Mutating a nanobody against a Helotiales DNA helicase

The target is a DNA 3'-5' helicase from Helotiales, possibly a single domain of it: MRSKASFRRRQRETTNDTRDLVHDAENTTSMLAIQGLVEKARYASGEVQKGIIQAGLQRHLYPFKPRQKRVDAIWHLVFKKEDLLLAAKISFGKSIIFQTAPLFCRGGIGLIIIPLDRIGQEQCIKIQRLPGARSVFINGGTDKTDALAQEIEMGAYTHLIMGPEIAAGWFRSIARNPSFKRRVSIIAIDELHLVAL

The starting nanobody, numbered sequentially along its chain, is: QVQLQESGGGLVQAGGSLRLSCAASERTDNVLIMGWFRQAPGREREFLAQINLDIGLTYYAESVKDRTTISRDNAKNTVYLEMNNLNADDTGIYFCAAKNLATHGKGQKFDYWGQGTQVTVSS

Predicted complex (target, then binder):
Amino acid sequence: MRSKASFRRRQRETTNDTRDLVHDAENTTSMLAIQGLVEKARYASGEVQKGIIQAGLQRHLYPFKPRQKRVDAIWHLVFKKEDLLLAAKISFGKSIIFQTAPLFCRGGIGLIIIPLDRIGQEQCIKIQRLPGARSVFINGGTDKTDALAQEIEMGAYTHLIMGPEIAAGWFRSIARNPSFKRRVSIIAIDELHLVAL
Amino acid sequence: QVQLQESGGGLVQAGGSLRLSCAASERTDNVLIMGWFRQAPGREREFLAQINLDIGLTYYAESVKDRTTISRDNAKNTVYLEMNNLNADDTGIYFCAAKNLATHGKGQKFDYWGQGTQVTVSS
């Protein structure tokens, strides 16, 4: 006859295993390693999951400790897969969400809609400096070939930055591709009013 | 710099299969997409298939997609090509290639190439 002690030991051992994931994240050498830990932590507690997000941000992406609200937002996008859409003015502190969320998921994509080319180019340059990021800025001067569309569909880029006209026009068929849609981690729209749900 | 080494070529009977391997000397963040091409005598180089090493997405040339499979083994830094129901038109040199997706990412073309492996299909 099995005892309650045996059952409780199994529960505690599972908790200790997930604690090790945060420690592992704090000792990773790349965002690729962080992505592996995110996959392993699929069923871990929210505390463990947020610890991995915090470690990835602080160890690899930024020299500062991220605010808890930003960790929570990225956690929702990465682990809970809630609210793909971020509609807000792009400002200090909020850029971290769309700059980093795609980097936590293998094959993750951030779609960033910025109406002003100067701001779009600035964001592209900032994101290009992040380890593991591959960003492209698509504007009126971009040669919009079938080869570029195929590269996007094949997962060549982690971040796609464009104005609303291109998003609604040339990019529309790419955005409808089911394989592409499934990989989108976040859609960030600059300087638009929030849409009431 | 990535070095690519193809293997598995040779003489194959018509109706048979080929199984090619491409070992990459290293995996870098800039080498994410690998593919296979071939060149028949007197013809231009032809795209066959490509794969995203991270997520396993594949894309095939329409002319061969019904009998062709590209796959990867990331632990070995190796990409494979399998093609069935070979015929004489499949004779040629088969090349492994990789895209350089550096930060200024005009990596729409394959930049790294293997030396190629000969496949000959006998009737």

All structures and binding outcomes here are computer predictions, and none has been measured.

The binder's Leu32, in CDR1, grazes the target's Arg134, Gly155 and Ala156. Agree or disagree: mutating leucine 32 to tyrosine improves on the starting design? Disagree; predicted binding is far worse. No reliable complex emerges, so the ring's bulk is only a possible cause.

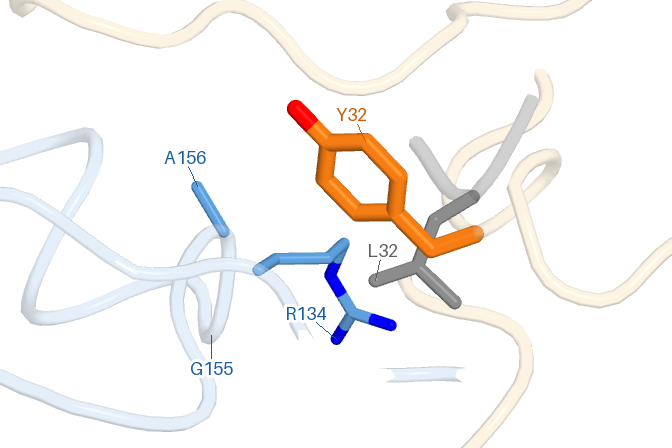
Leucine 32 to tyrosine near the target's Arg134, Gly155 and Ala156, with the old side chain gray, the new one orange and the target blue. Dashes in these pictures mark polar contacts in a single prediction; the text follows the consensus of the predictions, so the two can differ.

In the binder's CDR2, Ile55 rests against the target's Arg106, Gly107 and Arg183, and Tyr59 hydrogen-bonds to its Gln150. In CDR3, Leu101 meets the target's Arg134 and Ala156, while Thr103 has no regular partner. Would you expect isoleucine 55 to arginine, tyrosine 59 to glycine, leucine 101 to threonine and threonine 103 to histidine together to loosen the hold? Yes, the predicted hold loosens greatly, leaving no dependable placement. Charge repulsion and lost packing are plausible, but no single mutation can be blamed.

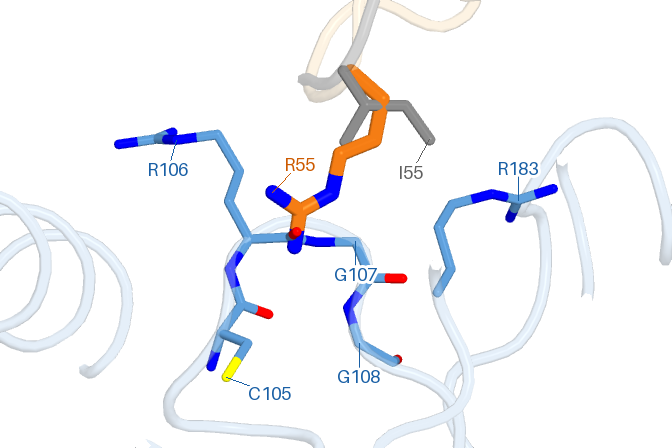
Isoleucine 55 to arginine, laid onto the earlier pose, near the target's Arg106, Gly107 and Arg183.

Give a verdict on leucine 32 to valine, at the binder's light contact with the target's Arg134, Gly155 and Ala156: tighter, looser or the same? About the same, as modelled. Valine settles against Arg134, and the binder's Tyr59 gains contact with the target's Met154, without evident benefit. The starting design remains the running best.

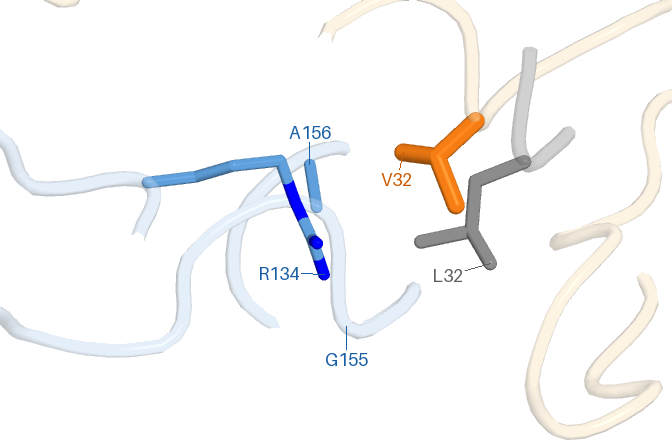
Leucine 32 to valine near the target's Arg134, Gly155 and Ala156.

The binder's Asp29 and Thr103 lack lasting contacts, its Leu32 grazes the target's Arg134, and its Gly107 brushes the target's Glu151. Is a mutant combining aspartate 29 to glutamate, leucine 32 to valine, threonine 103 to leucine and glycine 107 to alanine worth synthesizing for tighter binding? Likely yes; it is predicted to bind better and becomes the running best. Glu29 hydrogen-bonds to the target's backbone at Met31 and Gly132, Val32 meets Arg134, and the binder's Ile33 reaches the target's Met154. Leu103 and Ala107 add no firm contact. Glutamate's longer reach may help, but the gain belongs to the whole set.

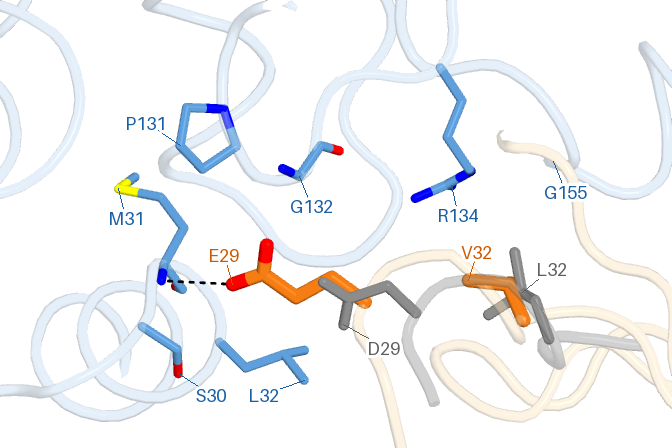
Aspartate 29 to glutamate and leucine 32 to valine near the target's Met31, Leu32, Gly132 and Arg134.

The binder's Asn30 lightly touches the target's Ala133 and Arg134. Agree or disagree: asparagine 30 to aspartate beats the running best? Disagree; predicted binding is worse. Aspartate keeps no lasting contact, so a nearby arginine apparently does not guarantee a salt bridge.

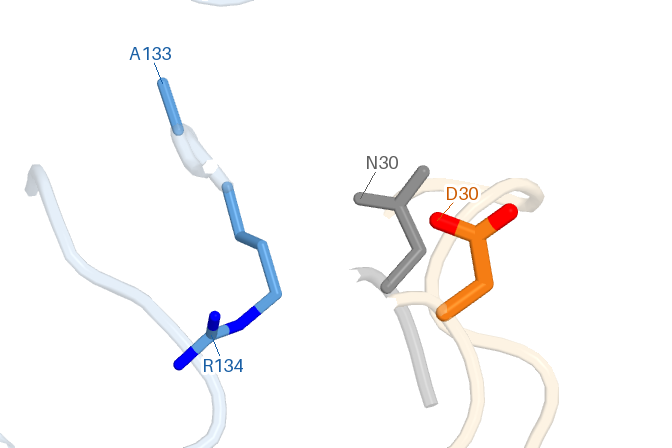
Asparagine 30 to aspartate near the target's Ala133 and Arg134.

The binder's Tyr59 hydrogen-bonds to the target's Gln150 and lies against both Gln150 and Met154. Would you expect tyrosine 59 to leucine to loosen the hold? Yes, in the prediction it loosens. Leucine touches both residues but cannot form that bond, a likely cost. The binder's Ile33 also loses the target's Met154, and its Gln108 loses a backbone hydrogen bond to the target's Glu151.

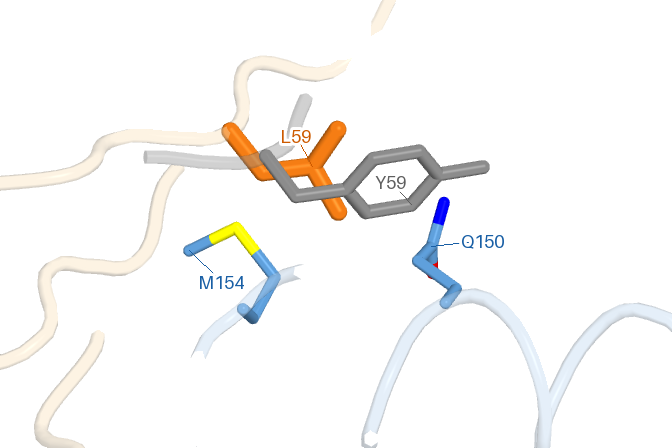
Tyrosine 59 to leucine near the target's Gln150 and Met154.

The binder's Gln108, in CDR3, leans on the target's Glu151 and hydrogen-bonds to it through its own backbone. Is glutamine 108 to glycine tighter, looser or the same? Tighter, as computed, and this mutant becomes the running best. The backbone bond survives without the side chain, and glycine's small size or flexibility may let the loop sit more comfortably.

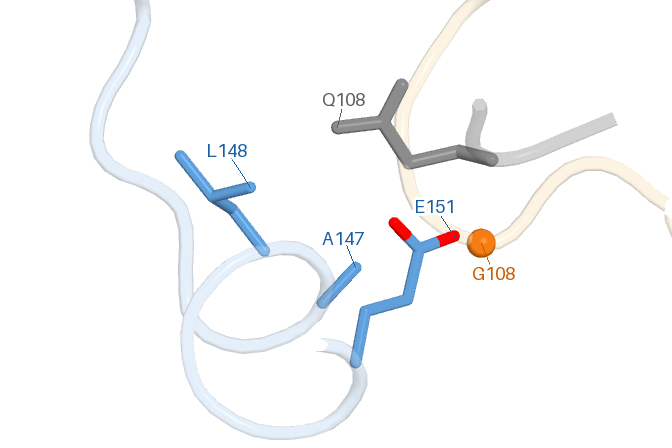
Glutamine 108 to glycine near the target's Ala147, Leu148 and Glu151.

The binder's Leu101 sits against the target's Arg134, Ala156 and Tyr157. Is leucine 101 to phenylalanine worth making for tighter binding? Likely yes; predicted binding improves, giving a new running best. The ring keeps those partners and adds Glu151, probably because its broad, uncharged face fills the site more fully.

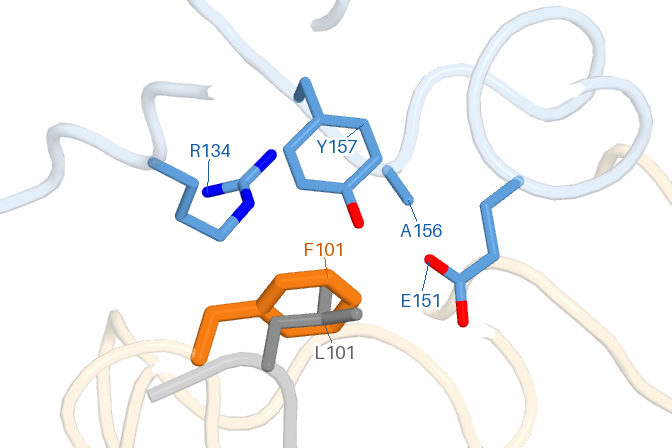
Leucine 101 to phenylalanine among the target's Arg134, Glu151, Ala156 and Tyr157.

The binder's Glu29 lies along the target's Ser30, Met31 and Gly132, hydrogen-bonding to the backbone of Met31, Leu32 and Gly132. Agree or disagree: glutamate 29 to serine improves on the running best? Disagree; the prediction is about equal, so Glu29 stays. Serine touches the target's Leu32 and bonds through its own backbone to Arg134, while the binder's Ile55 loses the target's Gly107. Glutamate's bonds seem replaceable.

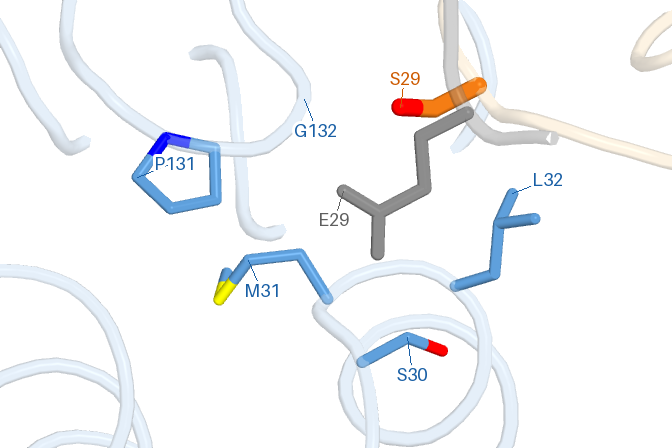
Glutamate 29 to serine near the target's Met31, Leu32 and Gly132.

The binder's Leu57, in CDR2, rests on the target's Met154. Would you expect leucine 57 to isoleucine to loosen the hold? No, the modelled hold is essentially unchanged, and leucine stays. Isoleucine meets the same methionine, presumably offering a similar hydrophobic surface.

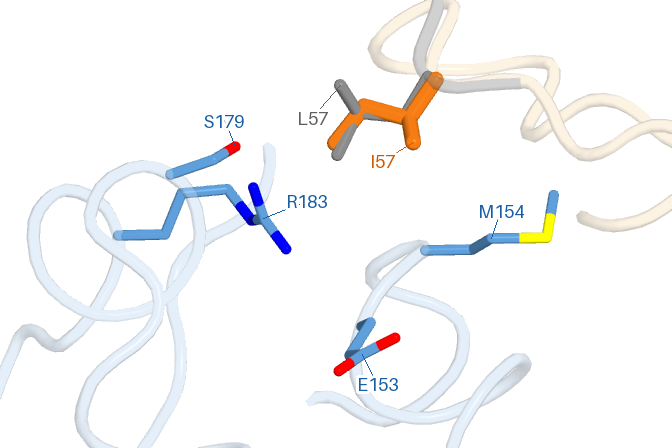
Leucine 57 to isoleucine near the target's Met154 and Arg183.

The binder's Arg27, in CDR1, just brushes the target's Leu32. What is your verdict on arginine 27 to tyrosine? Predicted binding is about the same, so arginine stays. Tyrosine finds no stable partner, and the binder's Glu29 loses its bond to the target's Met31. This position appears peripheral.

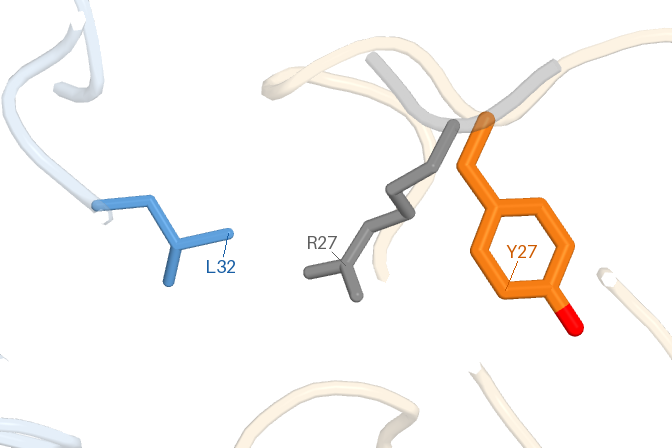
Arginine 27 to tyrosine near the target's Leu32.

The binder's Glu29 bonds to the target's backbone, and its Asn30 grazes the target's Gly132, Ala133 and Arg134. Its Ile55 meets the target's Arg106, Gly107 and Arg183, and its Leu57 the target's Met154. Is glutamate 29 to leucine with asparagine 30 to tyrosine, isoleucine 55 to leucine and leucine 57 to isoleucine worth synthesizing? Probably not; predicted binding looks unchanged, and none is kept. Leu29 touches the target's Pro131 and Gly132, and Tyr30 hydrogen-bonds to the Gly132 backbone. Leu55 gives up Arg183, while Ile57 retains Met154. Gains and losses may cancel, or each may be small.

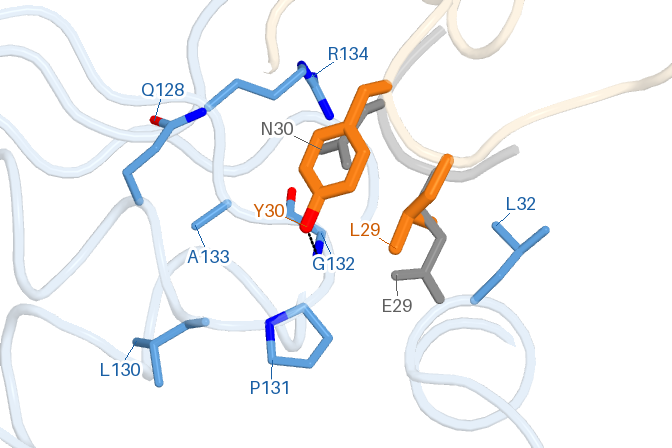
Glutamate 29 to leucine and asparagine 30 to tyrosine near the target's Pro131, Gly132 and Arg134.

The binder's Gln50 and Leu57 flank the target's Met154, its Asn52 hydrogen-bonds to the backbone of Met154 and Gly155, and its His104 touches the target's Gln128. Agree or disagree: glutamine 50 to threonine, asparagine 52 to tryptophan, leucine 57 to asparagine and histidine 104 to tyrosine together beat the running best? Disagree; predicted binding is far worse, with no trustworthy arrangement. Disrupting the contacts around Met154 may be responsible, though the mutations cannot be separated.

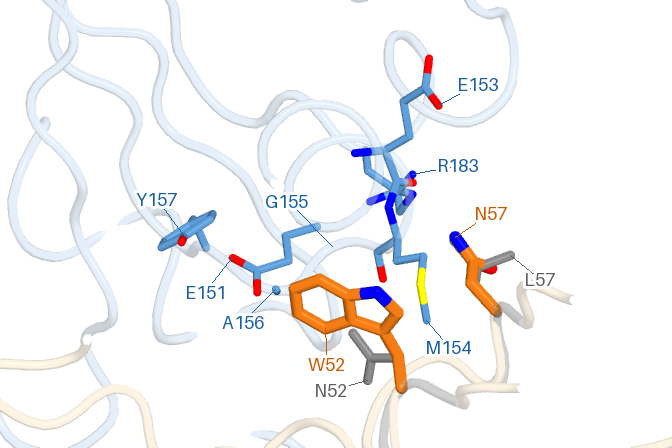
Asparagine 52 to tryptophan and leucine 57 to asparagine, laid onto the earlier pose, near the target's Met154, Gly155 and Arg183.

The binder's Ile55 lies against the target's Arg106, Gly107 and Arg183. Would isoleucine 55 to leucine alone loosen the hold? No, the computed hold is about the same, and isoleucine stays. Leucine keeps Arg106 and Gly107, suggesting that the Arg183 contact is dispensable.

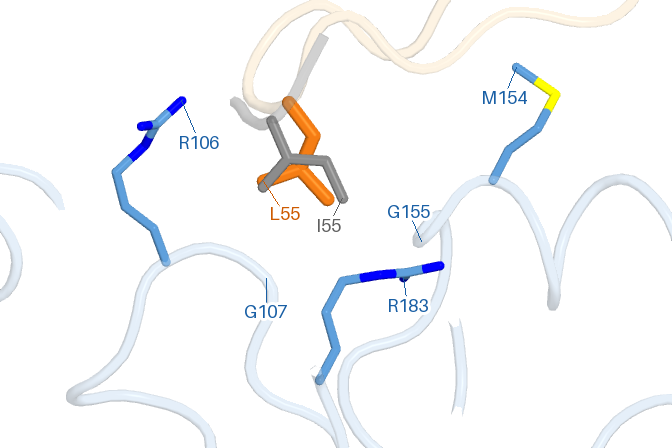
Isoleucine 55 to leucine near the target's Arg106, Gly107 and Arg183.

The binder's Glu29 bonds to the target's backbone at Met31, Leu32 and Gly132. Is glutamate 29 to isoleucine tighter, looser or the same? The same, roughly, in the prediction, so glutamate stays. Isoleucine nestles against those residues without hydrogen bonds, so nonpolar contact can apparently substitute.

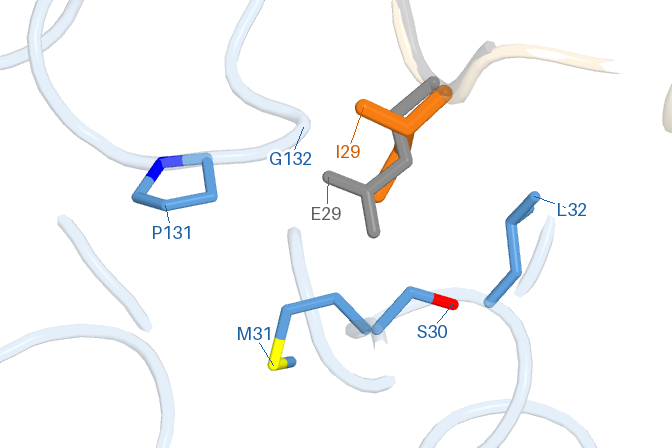
Glutamate 29 to isoleucine near the target's Met31, Leu32 and Gly132.

The binder's Val32 meets the target's Arg134, its Leu57 and Tyr59 touch the target's Met154, and its Tyr59 and Gly108 hydrogen-bond to the target's Gln150 and Glu151, respectively. Is valine 32 to tyrosine with leucine 57 to isoleucine, tyrosine 59 to serine and glycine 108 to tyrosine worth making? No, it is predicted to bind worse. Tyr32 finds room against Arg134 and the target's Ala156, Ile57 keeps Met154, and Ser59 still bonds to Gln150 but no longer lies against it. Tyr108 trades the Glu151 bond for contact with the target's Tyr157. The binder's Glu29, Ile33 and Ile55 each lose an interaction too, so added bulk may shift the fit, though no culprit is isolated.

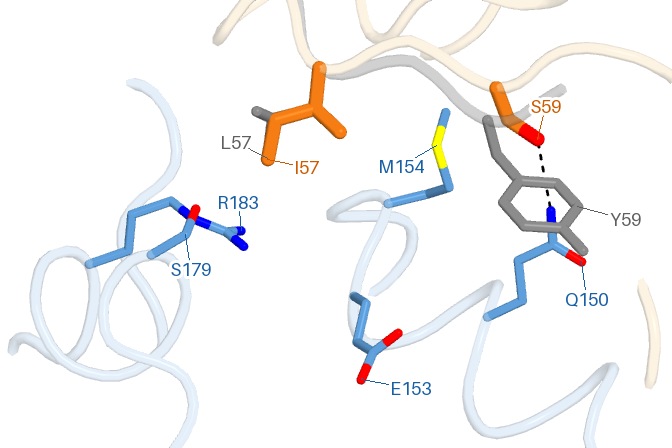
Leucine 57 to isoleucine and tyrosine 59 to serine near the target's Gln150 and Met154.

The binder's Phe101 contacts the target's Arg134, Glu151, Ala156 and Tyr157. Agree or disagree: phenylalanine 101 to glutamate beats the running best? Disagree; predicted binding is far worse. Glutamate retains Arg134 and Ala156 but loses Tyr157 and brings its negative charge close to Glu151, while the binder's Ile55 loses the target's Gly107. Repulsion and lost packing probably both contribute.

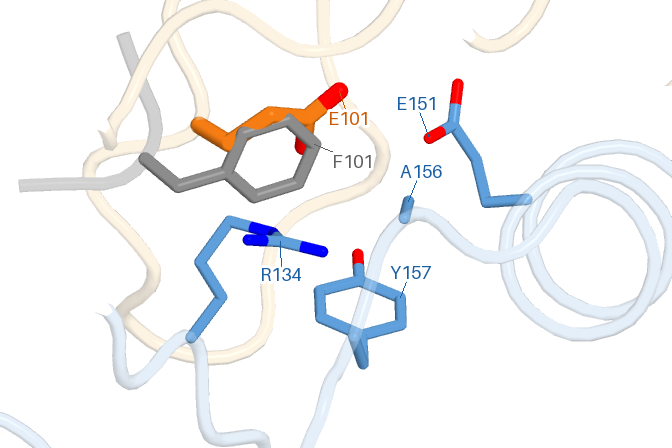
Phenylalanine 101 to glutamate among the target's Arg134, Glu151, Ala156 and Tyr157.

The overall best carries Glu29, Val32, Phe101, Leu103, Ala107 and Gly108, and is predicted to bind far better than the start, with a confidently modelled interface: QVQLQESGGGLVQAGGSLRLSCAASERTENVVIMGWFRQAPGREREFLAQINLDIGLTYYAESVKDRTTISRDNAKNTVYLEMNNLNADDTGIYFCAAKNFALHGKAGKFDYWGQGTQVTVSS

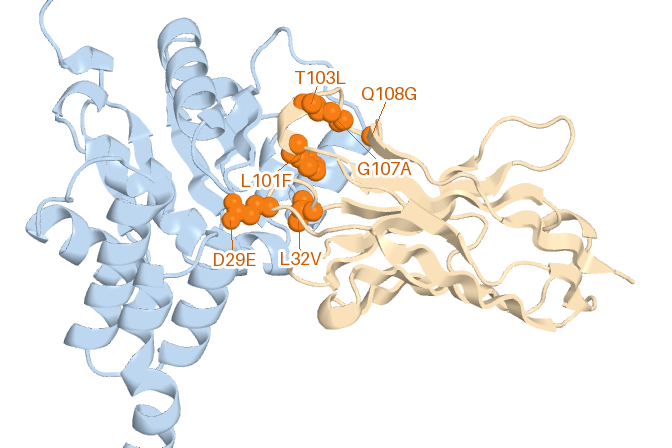
The final complex, with the target pale blue, the binder pale orange and the side chains changed from the start as orange spheres.

The predictions favor an uncharged aromatic ring at binder position 101, among the target's Arg134, Glu151, Ala156 and Tyr157. They favor glycine at 108, whose backbone bonds to Glu151, a residue that also forms a salt bridge with the binder's Lys99. Around the target's Met154, they favor keeping the binder's Gln50, the backbone-binding Asn52, leucine or isoleucine at 57, and Tyr59, which both covers and hydrogen-bonds to the target's Gln150.

Elsewhere in the binder, the predictions accept isoleucine or leucine at 55, valine or leucine at 32, and glutamate, serine or isoleucine at 29. They disfavor negative charge at 101, aspartate at 30, tyrosine at 32 and leucine at 59, and, less certainly, bulk at 108 or remodelling several Met154 contacts at once.